Target, a bacterial DUF7793 domain-containing protein: MKTYKLSFGIITILKANLAEVIIDDGVVLDMKMVKEYHTFLIEKLEVPFFLLINKKYSYTYTFEAQKSIVNKNIVKAMAVVTHAYVSKLATDVLINMNRDNGWNIKMFKSREEALEWLENQA

Starting minibinder: NDEESESDKRFRRIMTRLATILLAVVRQKLREGVDGEEERALRQLERDVEEALKGNFEVLFSYIF

Modelled complex:
Amino acid sequence: MKTYKLSFGIITILKANLAEVIIDDGVVLDMKMVKEYHTFLIEKLEVPFFLLINKKYSYTYTFEAQKSIVNKNIVKAMAVVTHAYVSKLATDVLINMNRDNGWNIKMFKSREEALEWLENQA
Amino acid sequence: NDEESESDKRFRRIMTRLATILLAVVRQKLREGVDGEEERALRQLERDVEEALKGNFEVLFSYIF
Repeated sequence: MKTYKLSFGIITILKANLAEVIIDDGVVLDMKMVKEYHTFLIEKLEVPFFLLINKKYSYTYTFEAQKSIVNKNIVKAMAVVTHAYVSKLATDVLINMNRDNGWNIKMFKSREEALEWLENQA
Repeated sequence: NDEESESDKRFRRIMTRLATILLAVVRQKLREGVDGEEERALRQLERDVEEALKGNFEVLFSYIF
């Protein structure tokens, strides 16, 4: 397990095909950061890989970054950890409306539950 | 006005549909009544969803991703 500091936050390599992402507070992710992010993940992880998105802080995205940040061709599943009631509400709506669109994403209140779910997606 | 790609148009359609459905869900939950902490969070989400319906998806997107 090794933790790397990037321009937008930290990424921890947990397994050959699993990383945890924590984005720094107040970051506005742009295309430069998205390129850094994808380049790093492809170089460090076996494709396709799993992501644990640990929403410890608040951050946003530019329009192009929103469109580009999730690459369904290389990400097999994404577990999002948050304690925010409204984040779960929003994610549940997205999942229900996009069942056919292939985003394999689920929201968890607990890091341990998220990791267990990702293990079962392998 | 630059022409948007088909990929851009698809993304805007998905986010607009998400915002539309979510606004209805949030308003229904507020009508049913929720405790003060959840009410505050739902009203903030309502404002952020209304901003998304104007085409500004940054905050709504960050609730999920």

All structures and binding changes were computational predictions, not measurements.

## Mutant 1: position 14

Ile14 to Met rendered the binder far more potent in predicted binding. On binder helix 1, isoleucine had only grazed target Met97 and Asn98, whereas methionine reached target Trp103. A flexible, unbranched nonpolar chain probably fitted this spot better. This mutant became the parent for further swaps.

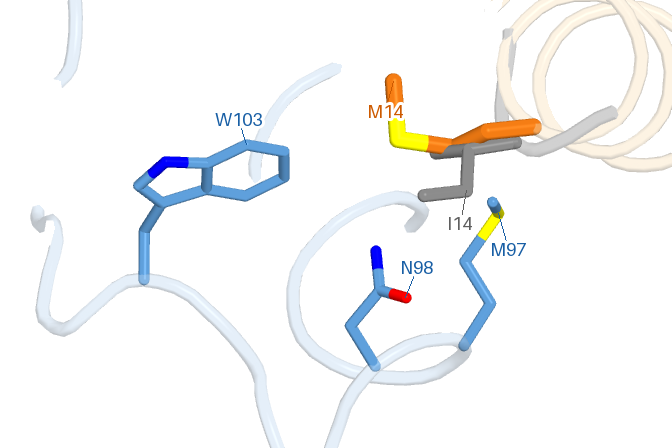
Ile14 to Met, with the old side chain gray, the new one orange, and target Met97, Asn98 and Trp103 blue. The close-ups each come from a single predicted structure, whose polar contacts are dashed; the discussion ignores those that don't recur across predictions.

## Mutant 2: position 17

Introducing Arg17 to His decreased the binder's predicted affinity. Both side chains lay against target Met97, but only arginine hydrogen-bonded to its backbone. That bond need not have been the cause, as the ring may simply have fitted poorly. The parent was kept.

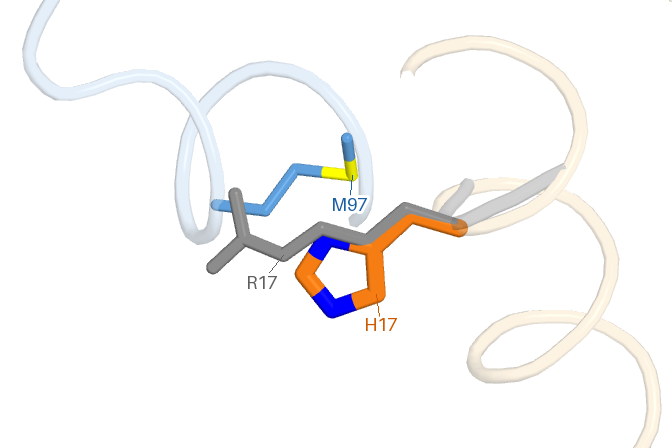
Arg17 to His beside target Met97.

## Mutant 3: positions 14, 29 and 41

Carrying Met14 to Leu, Lys29 to Thr and Ala41 to Ser, the binder was predicted to bind like the parent. Leu14 traded target Trp103 for Leu94 and Met97, Thr29 lost target Leu89, and Ser41 settled against target Val86. Leucine seemed an acceptable nonpolar substitute, although opposing effects could have cancelled. None of the swaps was retained.

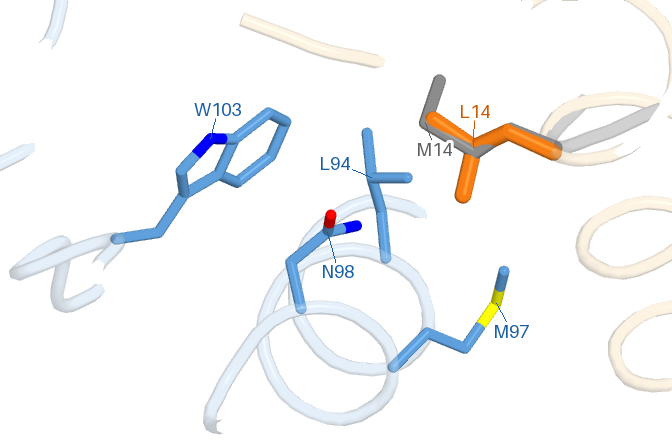
Met14 to Leu among target Leu94, Met97, Asn98 and Trp103.

## Mutant 4: position 8

Asp8 to His was strongly unfavorable for modelled binding. On helix 1, aspartate had formed a salt bridge with target Lys67, despite the like charge of target Glu64 nearby. Histidine hydrogen-bonded to both and still touched target Phe63, suggesting that hydrogen bonds could not replace the charge pair. Asp8 stayed.

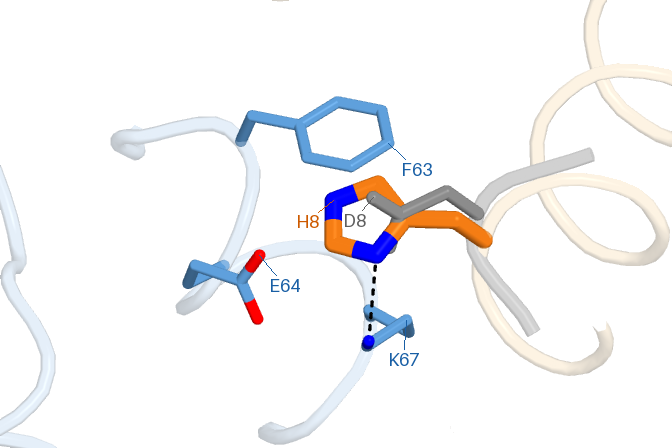
Asp8 to His with target Phe63, Glu64 and Lys67.

## Mutant 5: position 14

Versus the parent, Met14 to His was predicted to bind far worse. Histidine kept target Trp103, added Met97 and Asn101, and hydrogen-bonded to Asn98, while neighboring helix 1 contacts shifted. A polar ring was probably costly to bury in this largely nonpolar patch, whatever it touched. Met14 stayed.

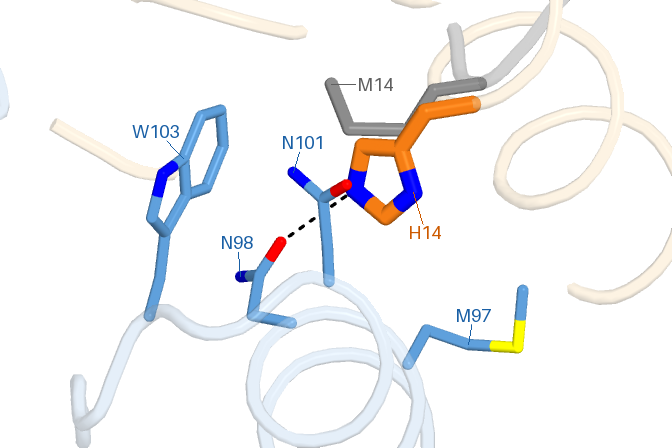
Met14 to His among target Met97, Asn98, Asn101 and Trp103.

## Mutant 6: positions 17 and 22

Swapped into the parent, Arg17 to Phe and Leu22 to Lys severely impaired predicted binding, and both were dropped. The mutant could not be placed reliably, so its contacts were unknown. Binder Leu22 had rested against target Leu89 and Ala90, where a charge would plausibly be unwelcome, but the loss could not be assigned to either swap alone.

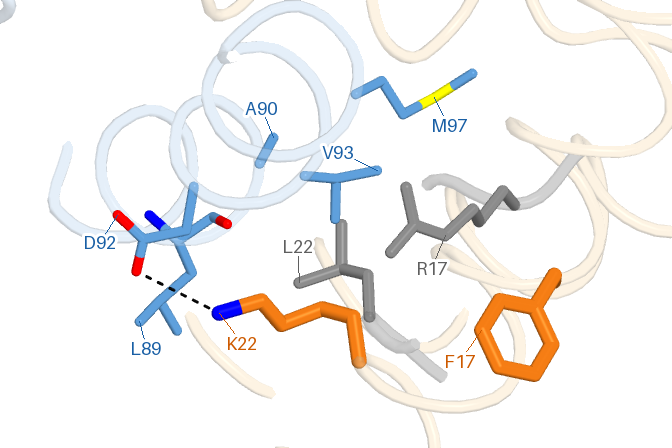
Leu22 to Lys and Arg17 to Phe with target Leu89, Ala90, Val93 and Met97.

## Mutant 7: positions 5 and 17

Ser5 to Asp with Arg17 to Ser rendered the binder neither more nor less potent in the prediction. Loop residue Ser5 had skimmed target Lys67, and aspartate found no lasting partner. Ser17 still touched target Met97 without arginine's hydrogen bond, which suggested that the bond was dispensable. The parent was unchanged.

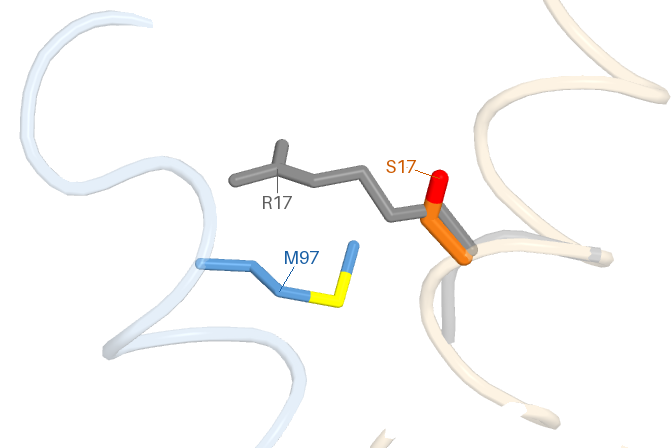
Arg17 to Ser beside target Met97.

## Mutant 8: positions 45 and 50

Introducing Leu45 to Phe and Glu50 to Ile increased the computed affinity. On helix 2, the larger Phe45 kept target Val86 and extended to Ala90, while binder Leu22 gained target Val93. Position 50 had no stable target contact before or after. Either added nonpolar contact or an indirect effect of Ile50 could have helped. This mutant became the parent.

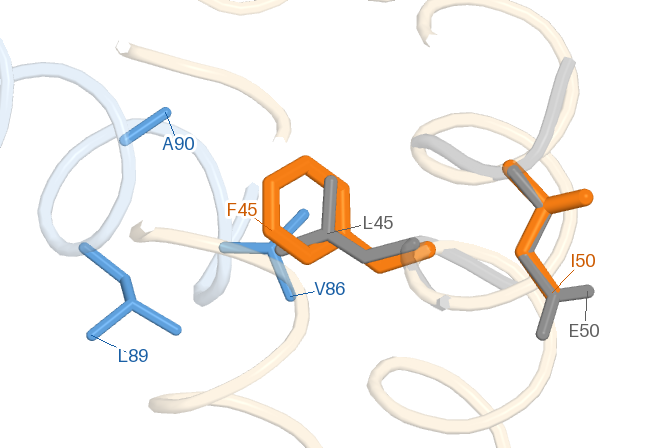
Leu45 to Phe and Glu50 to Ile, with target Val86, Leu89 and Ala90.

## Mutant 9: positions 12, 29 and 65

Carrying Arg12 to Trp, Lys29 to Ile and Phe65 to Tyr, the binder was expected to bind worse than the parent. Positions 12 and 29 kept target Phe63 and Leu89, respectively. The terminal Tyr65 preserved its backbone hydrogen bonds, but its ring left target Tyr61 and Ile105 and met Ile69. A hydroxyl in this nonpolar pocket, or the lost positive charges, may have been responsible. The swaps were discarded.

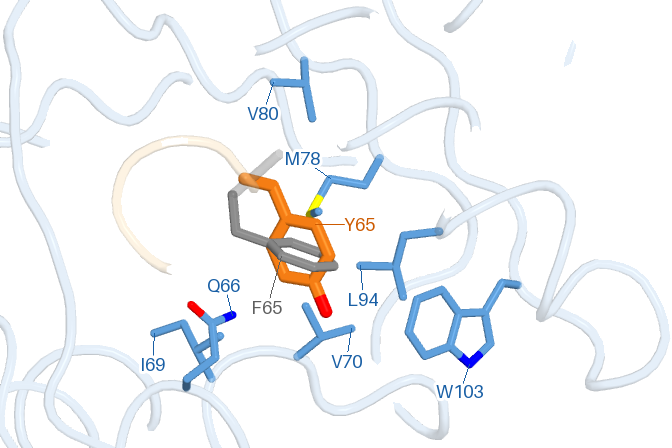
Phe65 to Tyr among target Ile69, Val70, Met78, Leu94 and Trp103.

## Mutant 10: position 61

Phe61 to Tyr was unfavorable for predicted binding. This helix 3 ring still lay against target Tyr61, Gln66 and Ile69, and it added a hydrogen bond to the Gln66 backbone. The bond perhaps failed to repay the cost of stripping water from the hydroxyl. The binder kept Phe61.

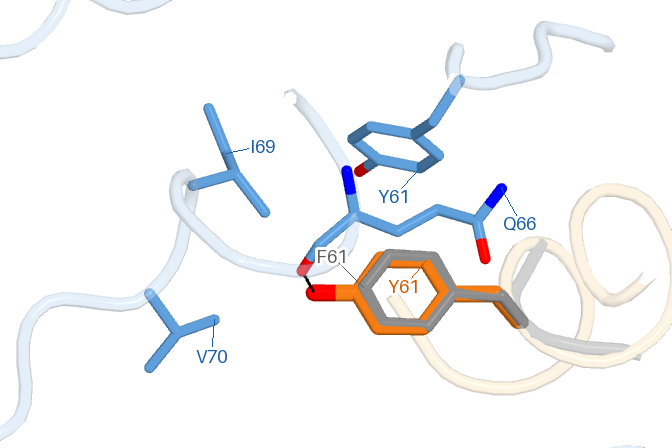
Binder Phe61 to Tyr with target Tyr61, Gln66, Ile69 and Val70.

## Mutant 11: positions 38, 61 and 65

Versus the parent, the mutant with Glu38 to Asp, Phe61 to Tyr and Phe65 to Ala bound worse in the model. Asp38 still touched target Tyr85. Ala65 met target Val80 but gave up the pocket lined by Val70, Met78, Leu94 and Trp103, along with a backbone bond to target Tyr59. Emptying the pocket probably hurt, although the swap at 61 had been unfavorable alone. The parent stood.

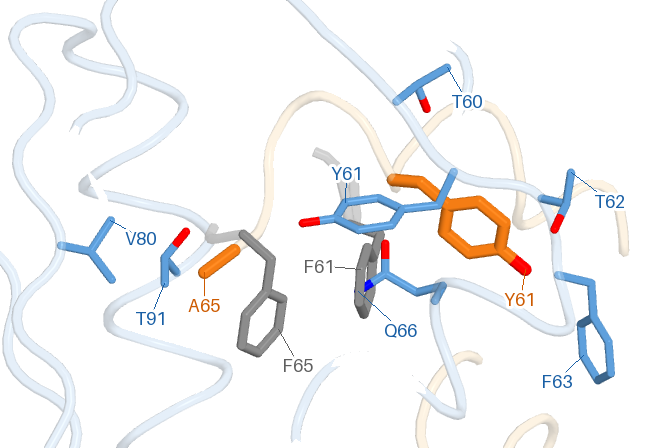
Binder Phe65 to Ala and Phe61 to Tyr with target Tyr61, Phe63, Gln66 and Val80.

## Mutant 12: position 3

Swapped into the parent, Glu3 to Asn did not appreciably alter predicted binding. Neither residue engaged the target steadily from the binder's N-terminal loop, consistent with a position outside the interface. The swap was not kept.

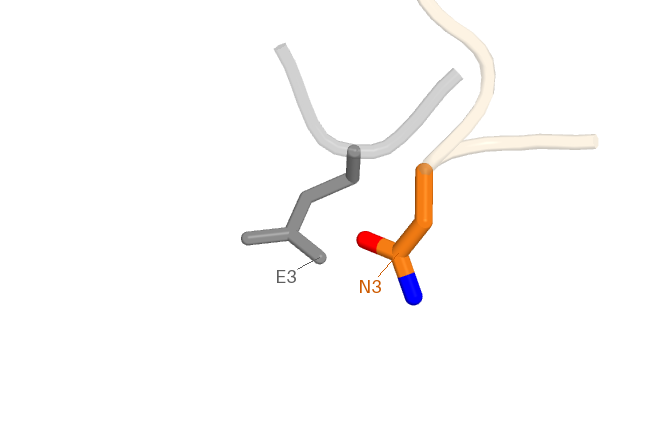
Glu3 to Asn, with the old binder laid onto the new pose and no target residue near enough to draw.

## Mutant 13: position 57

Phe57 to Val left the binder about as potent in modelled binding. The smaller helix 3 side chain still reached target Phe63, so a ring seemed unnecessary. Among other shifts, binder Ser7 gained a hydrogen bond to target Lys67 and Met14 met target Leu94, while Phe61 lost target Ile69. The parent was retained.

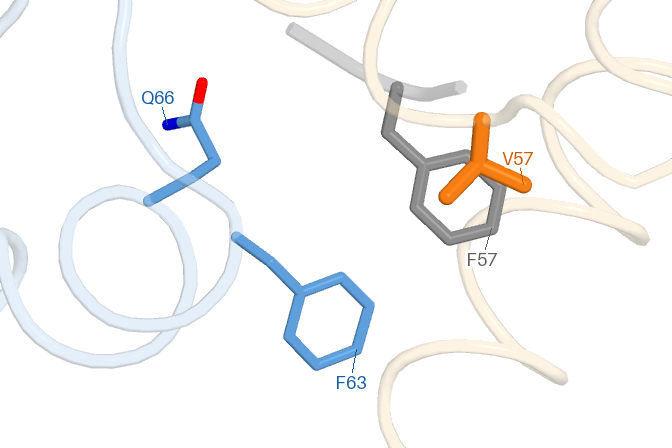
Phe57 to Val near target Phe63 and Gln66.

## Mutant 14: position 11

Introducing Phe11 to Tyr left predicted affinity essentially unchanged. The helix 1 ring stayed against target Phe63, Gln66 and Lys67 and added a hydrogen bond to Gln66. These partly polar surroundings apparently tolerated a hydroxyl without rewarding it. Phe11 stayed.

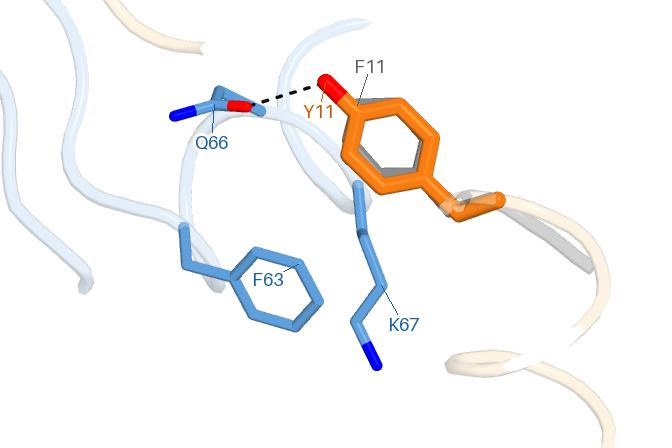
Phe11 to Tyr with target Phe63, Gln66 and Lys67.

## Mutant 15: position 12

Carrying Arg12 to Leu, the binder was predicted to bind far worse than the parent. Leucine still touched target Phe63, but binder Asp8 and Phe57 both lost that ring. Arginine may have organized its neighbors around Phe63, perhaps by pairing with Asp8 a helical turn away. Arg12 stayed.

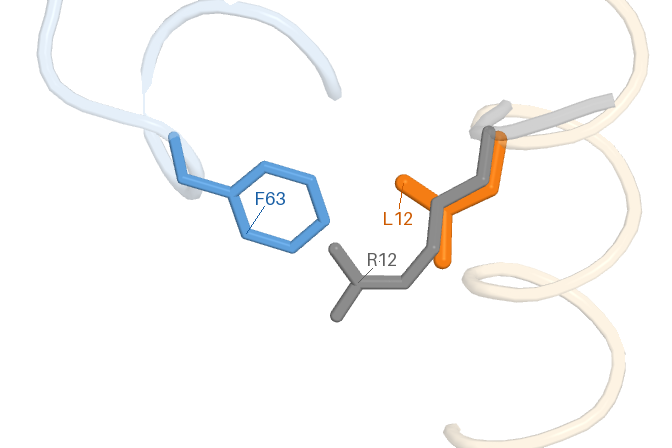
Arg12 to Leu beside target Phe63.

## Mutant 16: positions 6, 45 and 57

Together, Glu6 to Pro, Phe45 to Leu and Phe57 to Val were favorable for computed binding. Position 6 had no persistent target contact either way, Leu45 kept target Val86 but released Ala90, and Val57 kept target Phe63. Binder Ser7 gained target Lys67 and Met14 gained target Leu94, but both had done so with Val57 alone, to no benefit. The contacts therefore did not explain the gain, though proline may have suited the start of helix 1. This mutant became the parent.

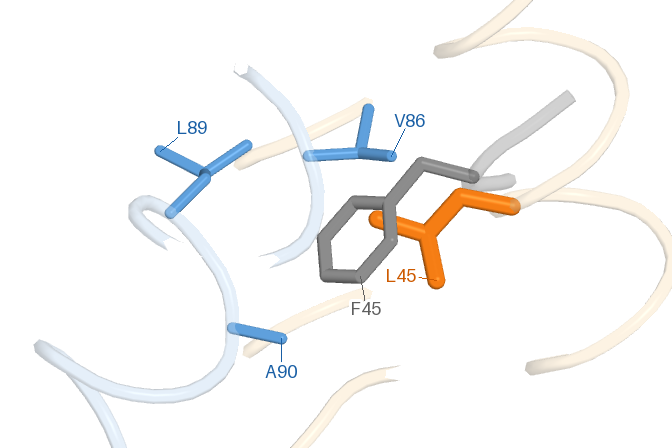
Phe45 to Leu near target Val86, Leu89 and Ala90.

## Mutant 17: position 64

Versus the parent, Ile64 to Tyr was modelled to bind far worse. In the binder's C-terminal loop, isoleucine had nestled against target Gln66, Ala90 and Leu94. Tyrosine instead lay by target Val86 with a backbone hydrogen bond to Ser87, and helix 1 contacts rearranged. The ring was probably too bulky for the original site. Ile64 stayed.

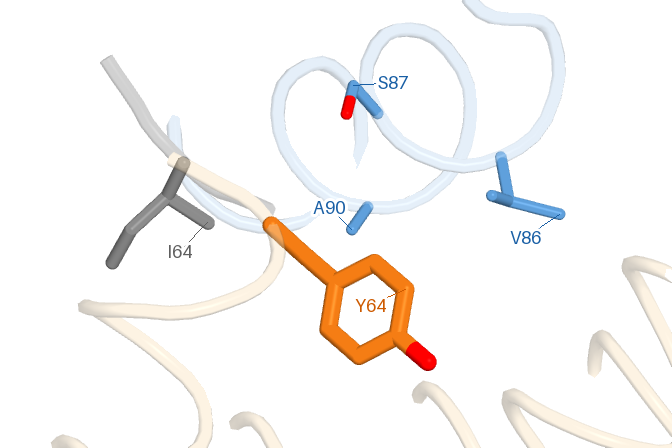
Ile64 to Tyr with target Val86, Ser87 and Ala90, the old binder laid onto the new pose.

## Mutant 18: positions 18, 38 and 41

Swapped into the parent, Leu18 to Phe, Glu38 to Asp and Ala41 to Gly made little difference to predicted binding. Phe18 kept target Val93, Leu94 and Met97 and added Ala90. Asp38 stayed on target Tyr85, while Gly41 nearly lost target Val86. Position 18 seemed to have room for a ring, though gains and losses may have balanced. The swaps were not carried forward.

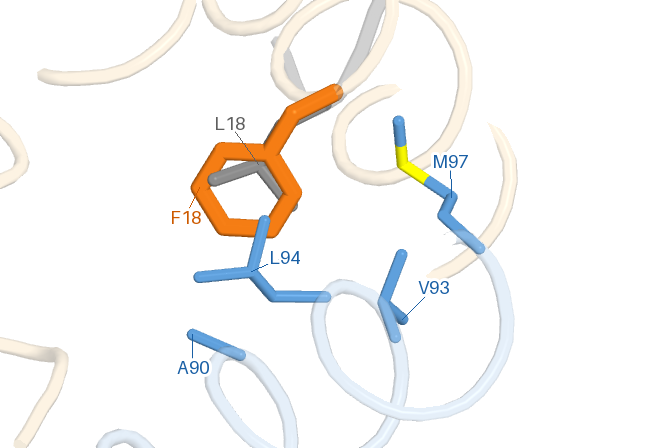
Leu18 to Phe among target Ala90, Val93, Leu94 and Met97.

## Mutant 19: positions 17, 64 and 65

Arg17 to Leu, Ile64 to Gln and Phe65 to Tyr rendered the binder far less potent in the prediction. Leu17 lost target Met97. Gln64 hydrogen-bonded to target Gln66 and Tyr65 to target Asn98, but binder Phe11 left target Gln66 and Lys67. Polar groups in the nonpolar tail may have disturbed the fit, although no swap was tested alone. The parent was kept.

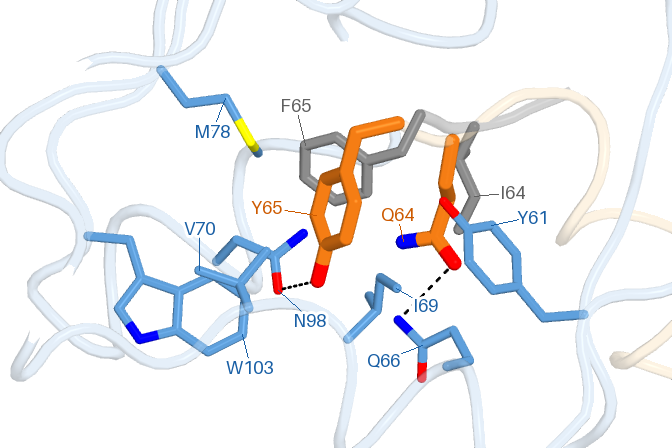
Phe65 to Tyr and Ile64 to Gln with target Gln66, Val70, Met78, Asn98 and Trp103.

## Final design

Mutant 16 was the best overall and was predicted to bind far better than the start, with a confidently modelled interface. It carried Glu6 to Pro, Ile14 to Met, Glu50 to Ile and Phe57 to Val, with position 45 back to leucine.

Final sequence: NDEESPSDKRFRRMMTRLATILLAVVRQKLREGVDGEEERALRQLERDVIEALKGNVEVLFSYIF

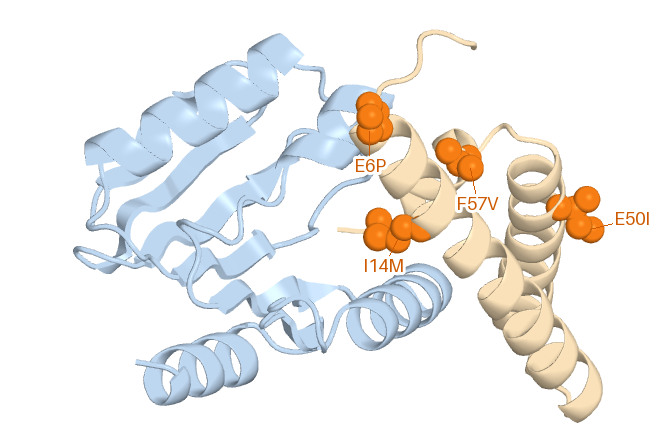
The final complex, with the target pale blue, the binder pale orange and side chains that differ from the start as orange spheres.

## What the predictions favored

Along the target helix from Tyr85 to Asn98, the predictions favored a largely nonpolar binder face built from Met14, Leu18, Ile21, Leu22, Val25, Leu42 and Leu45. Methionine at 14 was the only swap to improve predicted binding alone. Leucine appeared tolerable there, while isoleucine and histidine fared far worse.

Around target Phe63 and Lys67, they favored binder Asp8 for its salt bridge, Arg12 beside it, and phenylalanine or tyrosine at 11. At the binder's C-terminal end, they favored Phe61, Ile64 and Phe65, with the last ring in the target's nonpolar pocket and its backbone bonded to target Tyr59 and Tyr61. Binder positions 3 and 57 tolerated the swaps tried.

The swaps to avoid were histidine at binder positions 8, 14 or 17, leucine at 12, and tyrosine at 61 or 64. Lysine at 22, glutamine at 64, and tyrosine or alanine at 65 were also suspect, though tested only in combination. New hydrogen bonds repeatedly failed to raise predicted affinity, so preserving the nonpolar fit and the salt bridge looked more valuable than adding polar contacts.